# Designing a minibinder against RecX

The binder covers a largely helical surface of the regulatory protein RecX from Pseudomonadota. This surface offers a methionine and a tyrosine side by side, along with a stretch of aliphatic side chains bordered by acidic and basic residues.

Target sequence: MGLFSWFSANEEVDLFAKTLAQDIAKRYPPSMDTAPEKKISANRLTKILEDAYAKAKRFNQEKALGMYRKAKFGNTFRWELKELGYSKEFIEVATEGLIVHLSRK

Starting binder, 84 residues: SSRIEGLLEELARQLGPNSYVRLRLDEEPEGDDGLTEYYFIAVIDGFRFVASVRTNDEDELVRQMRAAFPEFVEIYEAEERERQ

The predicted pose of the binder on its target:
Amino acid sequence: MGLFSWFSANEEVDLFAKTLAQDIAKRYPPSMDTAPEKKISANRLTKILEDAYAKAKRFNQEKALGMYRKAKFGNTFRWELKELGYSKEFIEVATEGLIVHLSRK
Amino acid sequence: SSRIEGLLEELARQLGPNSYVRLRLDEEPEGDDGLTEYYFIAVIDGFRFVASVRTNDEDELVRQMRAAFPEFVEIYEAEERERQ
């Protein structure tokens, strides 16, 4: 009974993390990250990331994620950004920002 | 600060080659209690664990980092065993 609930929660976390990464990609495509001649303002990129982190924070508040599921969320998010084609530097920065936002009150 | 660097090295030695620890200072803390907010971060095989520590006391920071680290490891290992 508890194991069934545990699997369902993990699948939900994975789906949300993938969706969140894809939402970022709609506003900041990987081509903008890997082609330095294509400019986006630091303020606009910050806004895109903060909007995504706000969604993640609400998800965490609604689901009361424990420490493992927060880590799983970040790992799945990181993996999806990699699959989408982002640079290693962007992936590390975006993923750390996510997990830090999930730890705030 | 050399105490914190020494602690980070000590904890990192307990992790495998694809894992690390770090401490991040929040430059724009949201609280108004006058405390510095630190994020103690452990990356264990790609999984990020974070503990938020709000203190101006280095002894308290060290104590909280030492308390959090084995919890990160224990949770990671327990969940990995169940996934096998």
């Amino acid at each position: 009974m508890g194991l069934f609930s545990w699997f369902s929660a993990n699948e939900e976390v994975d789906l949300f993390a993938k969706t969140l990464a894809q939402d970022i990609a709609k506003r900041y495509p990987p081509s903008m990250d890997t082609a330095p001649e294509k400019k986006i303002s630091a303020n606009r990129l910050t806004k895109i990331l903060e909007d995504a982190y706000a969604k993640a924070k609400r998800f965490n508040q609604e689901k009361a994620l424990g420490m493992y599921r927060k880590a799983k969320f970040g790992n799945t998010f990181r993996w999806e950004l990699k699959e989408l084609g982002y640079s290693k530097e962007f992936i590390e920065v975006a993923t750390e920002g996510l997990i830090v936002h999930l730890s705030r009150k | 600060s050399s105490r914190i660097e020494g602690l980070l090295e000590e904890l990192a030695r307990q992790l495998g080659p694809n894992s690390y620890v770090r401490l991040r200072l929040d430059e724009e803390p949201e609280g108004d209690d006058g405390l510095t907010e630190y994020y103690f971060i452990a990356v264990i095989d790609g999984f990020r664990f974070v503990a938020s520590v709000r203190t101006n006391d280095e002894d308290e920071l060290v104590r909280q980092m030492r308390a959090a680290f084995p919890e990160f490891v224990e949770i990671y290992e327990a969940e990995e065993r169940e996934r096998q």

The binder meets this surface with its strands and second helix. Its Phe47, Phe49, Phe72 and Ile75 gather over target Met67, Tyr68 and Ala71. Binder Arg22, Arg24 and Arg48 form salt bridges with target Glu96 or Glu92, and binder Asp26 pairs with target Arg104.

All structures and binding outcomes here come from computation, with no experimental measurement behind them. Each mutant is built from the best design so far, called the current lead, and compared with it.

## 1. Phe72Gly

With Phe72Gly, predicted binding is far weaker. Phe72, in the binder's second helix, rests against target Met67. Glycine removes the ring and also tends to destabilize helices. Either effect could matter, but the mutant has no reliable modelled position on the target.

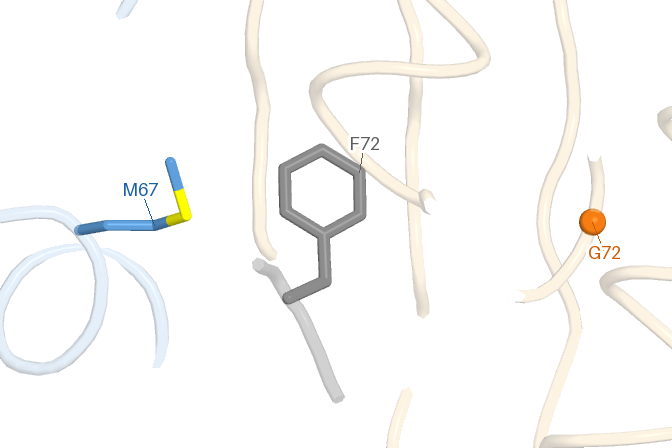
Phe72Gly near target Met67, overlaid on the earlier pose, with the old side chain gray, the new residue orange and the target blue. Dashes in these pictures mark polar contacts in a single prediction; only those that persist from model to model count as bonds in the text.

## 2. Phe72Asp and Glu79Asp

Combining Phe72Asp and Glu79Asp puts the mutant far behind in the prediction. The original helix residues contact target Met67 and Tyr68, respectively, and the mutant cannot be placed with confidence. Both replacements tried at position 72 remove a large nonpolar group, suggesting that it matters, although shortening residue 79 may contribute here.

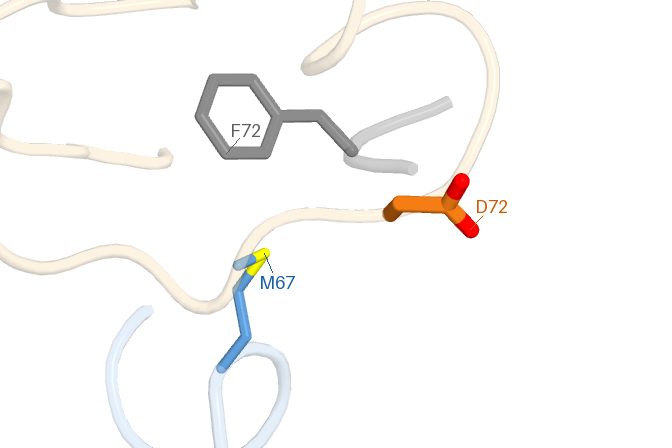
Phe72Asp, laid onto the earlier pose beside target Met67.

## 3. Gly46Asp

Gly46Asp leaves predicted affinity about the same. The binder's loop glycine only grazes target Asn75 and Arg78, whereas aspartate forms a salt bridge with that arginine. The cost of shedding water or restricting the loop may offset the attraction. The starting design remains the current lead.

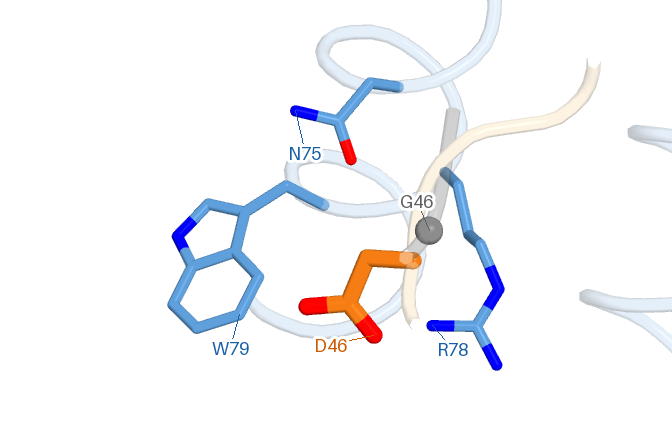
Gly46Asp with target Asn75, Arg78 and Trp79.

## 4. Ala51Asp

The Ala51Asp mutant is predicted to bind more tightly and becomes the current lead. Position 51 lies in the binder's third strand, where neither residue makes a persistent target contact in this comparison. The contacts therefore do not explain the gain.

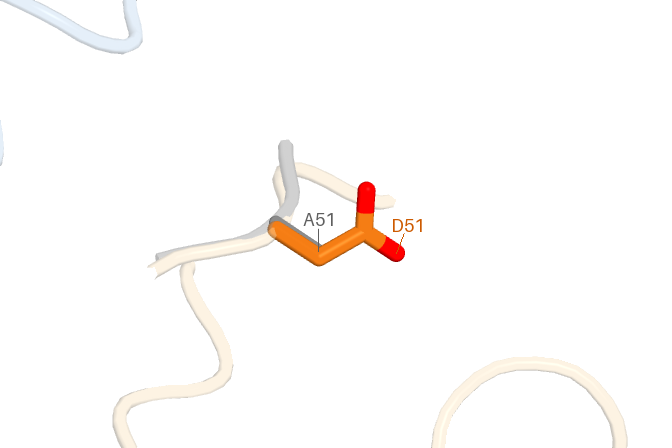
Ala51Asp, with no target residue near enough to be drawn.

## 5. Ser52Ala and Arg83Ala

Together, Ser52Ala and Arg83Ala make little difference to predicted binding, and neither is kept. In the third strand, both serine and alanine lie against target Lys105, and alanine also shows a backbone hydrogen bond to it, which needs no side-chain hydroxyl. Binder loop position 83 has no lasting target contact before or after.

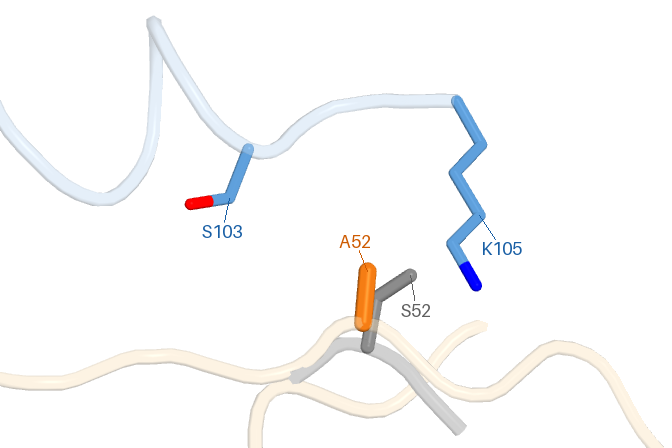
Ser52Ala beside target Ser103 and Lys105.

## 6. Glu79Leu

The modelled interface improves greatly with Glu79Leu, which is carried forward. Both side chains reach from the second helix to target Tyr68, but leucine probably suits the aromatic ring better because it offers a nonpolar surface with no charge to desolvate.

Other contacts shift as well. Binder Ala78 now meets target Tyr68, and binder Val50 gains a backbone hydrogen bond to target Ser103. Binder Arg48 settles against target Glu96 and is no longer close to the like charge of target Arg78. The benefit may thus be spread across the interface.

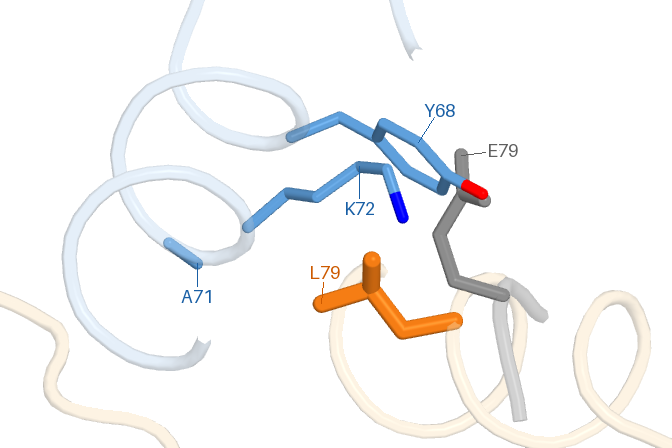
Glu79Leu with target Tyr68, Ala71 and Lys72, the old binder laid onto the new pose.

## 7. Val50Ala and Glu82Asn

Predicted affinity is higher with Val50Ala and Glu82Asn, and both join the current lead. In the third strand, valine contacts target Ile99, Val100 and Ser103, while alanine only brushes Ile99 and Ser103 and lacks the backbone hydrogen bond. In the second helix, asparagine preserves glutamate's hydrogen bond to target Tyr68 while removing a charge. These contacts offer no clear reason for the gain, and neither replacement can be credited alone.

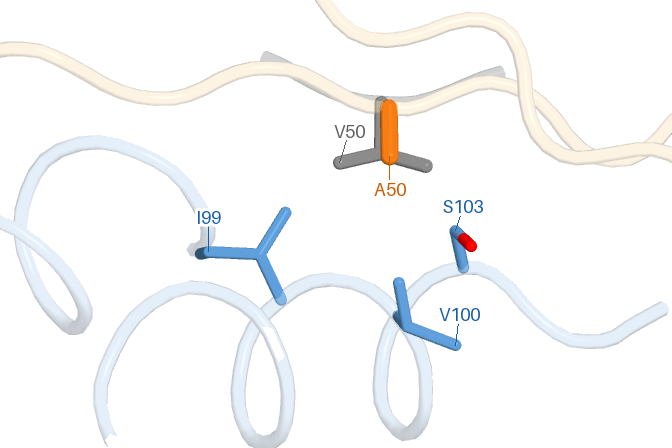
Val50Ala facing target Ile99, Val100 and Ser103.

## 8. Arg24Leu and Ala50Leu

The mutant carrying Arg24Leu and Ala50Leu is predicted to bind far more weakly. Arg24, in the first strand, pairs with target Glu96 and lies against target Val100. The mutant adopts a different pose, in which Leu24 has no stable target contact and Leu50 merely skims target Met67. Loss of the salt bridge, crowding at position 50, or both could drive the shift.

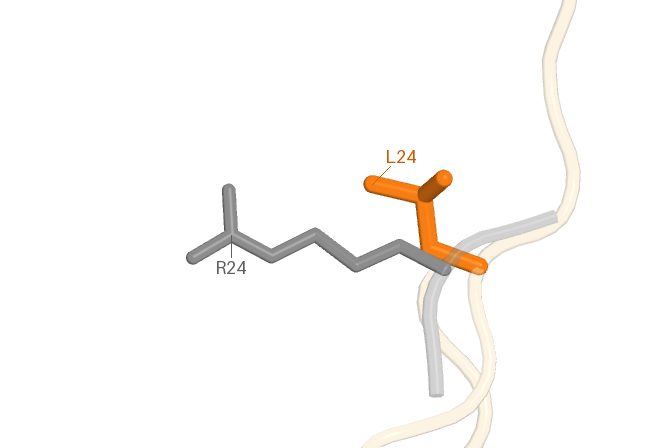
Arg24Leu, with the old binder laid onto the new pose and no target residue close enough to draw.

## 9. Gln64Gly

Gln64Gly comes out about level in the prediction and is not retained. This second-helix glutamine has only a marginal contact with target Lys105, which glycine loses. The contrast with Phe72Gly suggests that the cost of glycine in this helix depends on where it sits and what it replaces.

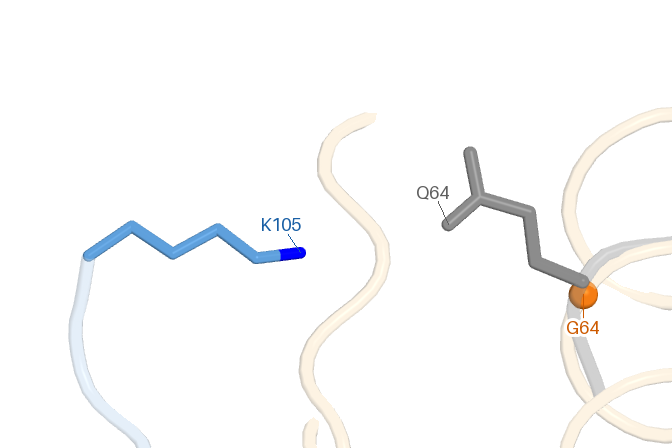
Gln64Gly near target Lys105.

## 10. Tyr39Phe and Leu79Glu

With Tyr39Phe and Leu79Glu, the modelled interface deteriorates. In the second strand, phenylalanine touches target Val100 and Arg104 but lacks tyrosine's hydrogen bond to the arginine. The restored binder Glu79 makes a hydrogen bond to target Tyr68 and a salt bridge with target Lys72, where leucine packed against both. Binder Ala78 loses target Tyr68, while binder Ala50 gains target Ile99.

The result fits the earlier preference for leucine at position 79, even though glutamate finds polar partners. The missing hydroxyl may also contribute.

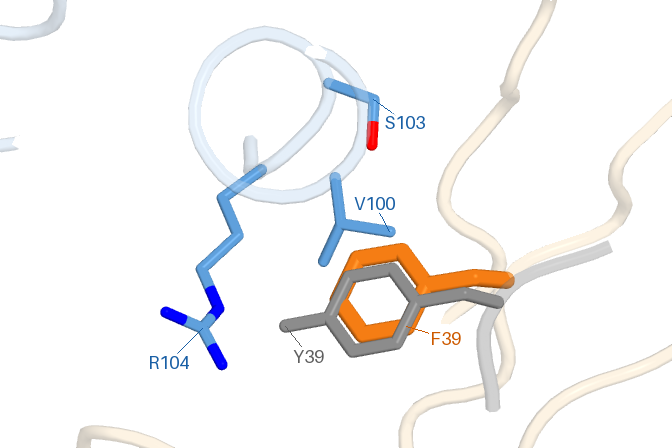
Tyr39Phe with target Val100, Ser103 and Arg104.

## 11. Phe49Ala

Phe49Ala lowers predicted affinity. The third-strand ring spans target Met67 and Ala71, whereas alanine reaches only the methionine. Binder Arg24, Ile41 and Leu79 also lose their packing against target Val100, Glu96 and Tyr68, respectively. New contacts from binder Phe47 to target Lys72 and from binder Ser52 to the backbone of target Ser103 do not make up the difference. The ring probably helps seat the whole binder.

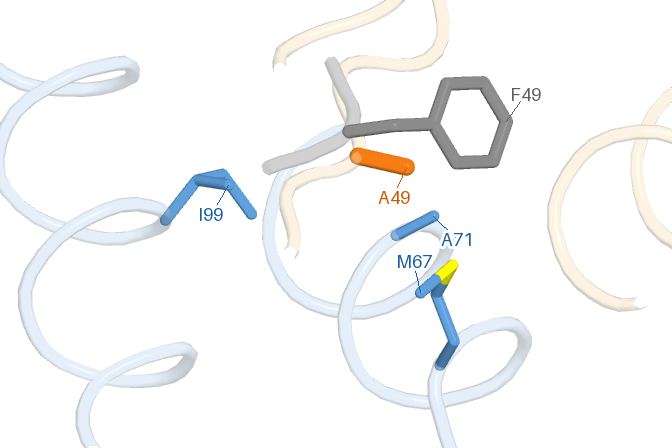
Phe49Ala among target Met67, Ala71 and Ile99.

## 12. Glu37Asp and Arg48Ile

The pairing of Glu37Asp and Arg48Ile comes out behind in the prediction. In the third strand, isoleucine lies against target Thr95, Glu96 and Ile99 but cannot replace arginine's salt bridges with target Glu92 and Glu96. Shortening residue 37, in the second strand, removes only a faint contact with target Arg104. The lost salt bridges seem the likelier cause, though neither replacement is tested alone.

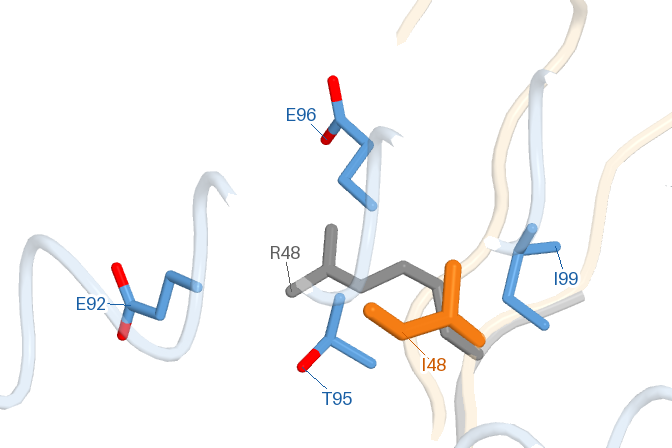
Arg48Ile with target Glu92, Thr95, Glu96 and Ile99.

## 13. Phe49Val and Glu71Tyr

Predicted binding is much weaker when Phe49Val accompanies Glu71Tyr. In the current lead, both Phe49 and the second-helix Glu71 touch target Met67, and Phe49 also reaches target Ala71. No dependable pose emerges for the mutant. A need for bulk at position 49 would fit both this result and Phe49Ala, but the new tyrosine may add its own disruption.

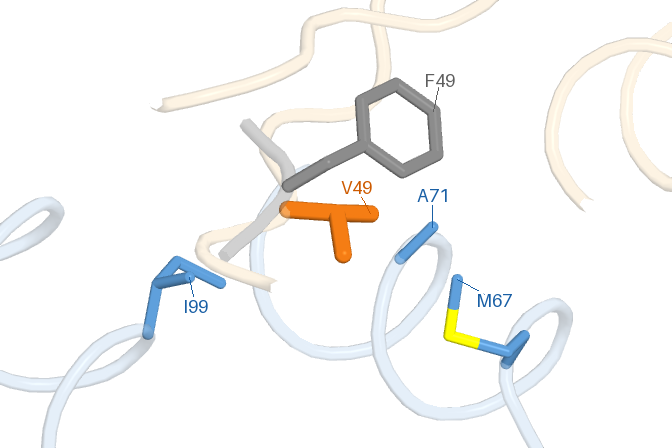
Phe49Val with target Met67, Ala71 and Ile99.

## 14. Ala78Leu

Ala78Leu leaves predicted binding essentially unchanged and is set aside. Either side chain contacts target Tyr68 from the second helix. With binder Ile75 and Leu79 already against that ring, extra nonpolar bulk may have little to add.

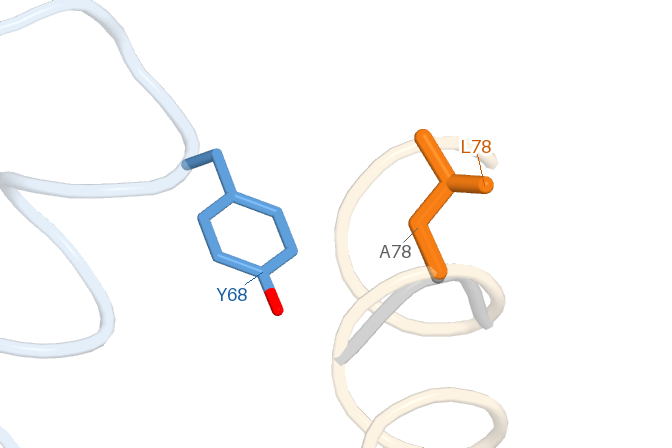
Ala78Leu next to target Tyr68.

## 15. Asp45Tyr

The modelled interface deteriorates sharply with Asp45Tyr. This binder loop aspartate only just reaches target Arg78, yet the mutant's placement becomes uncertain. So light a contact does not explain the loss. Aspartate may support the loop's shape or provide longer-range attraction, or tyrosine may be too large.

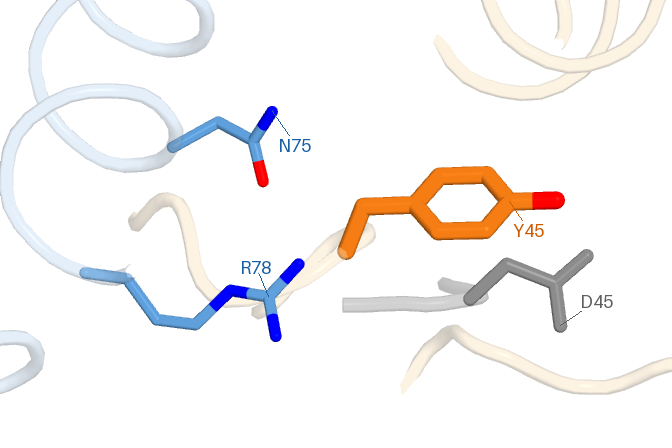
Asp45Tyr, overlaid on the earlier pose, with target Asn75 and Arg78.

## 16. Asp51Tyr

Predicted affinity holds roughly steady with Asp51Tyr, so the current lead keeps aspartate. In that design, Asp51 now forms a salt bridge with target Lys105. Tyrosine scarcely contacts the lysine, while binder Ala50 gains packing against target Ile99. Either the salt bridge contributes little or the new packing compensates for it.

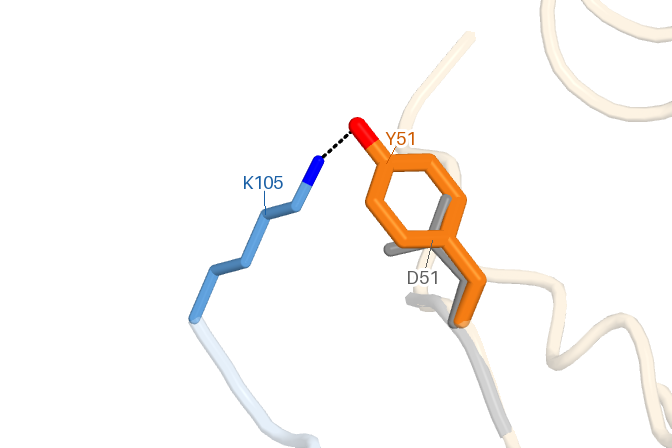
Asp51Tyr beside target Lys105.

## The resulting design and its interface

The best design overall is mutant 7, which carries Val50Ala, Ala51Asp, Glu79Leu and Glu82Asn. It has a confidently modelled interface and is predicted to bind far more tightly than the starting binder.

Final sequence: SSRIEGLLEELARQLGPNSYVRLRLDEEPEGDDGLTEYYFIAVIDGFRFADSVRTNDEDELVRQMRAAFPEFVEIYEALERNRQ

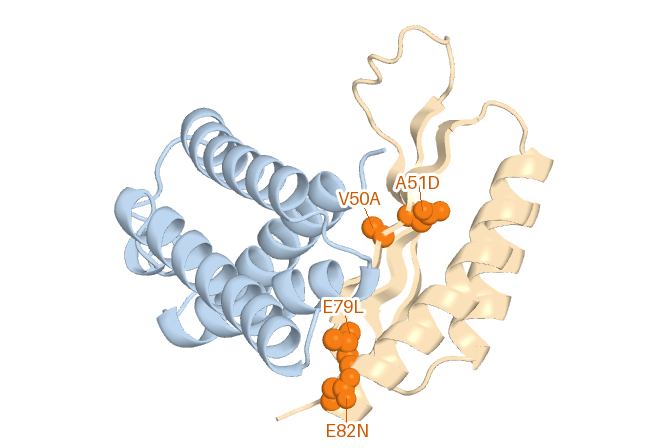
The final complex, with the target pale blue, the binder pale orange and side chains that differ from the start shown as orange spheres.

Against RecX, the predictions favor nonpolar coverage of target Met67, Tyr68 and Ala71. On the binder, this means phenylalanines at positions 49 and 72, accompanied by Phe47 and Ile75, and leucine in preference to glutamate at 79. Enlarging Ala78 to leucine adds no clear benefit.

Across the charged surface, the favored design sets binder Arg22, Arg24 and Arg48 against target Glu96, with Arg48 also reaching target Glu92. Binder Asp26 and Tyr39 engage target Arg104. Support for these positions comes only from contacts or paired replacements. At binder position 51, aspartate is favored over alanine, and tyrosine does about as well as aspartate. Ala50 and Asn82 are favored as a pair.

The predictions argue against shrinking binder Phe49 or Phe72, placing tyrosine at loop position 45 and, less certainly, exchanging Arg24 or Arg48 for nonpolar residues. They also show no automatic reward for an extra salt bridge at the edge of the interface.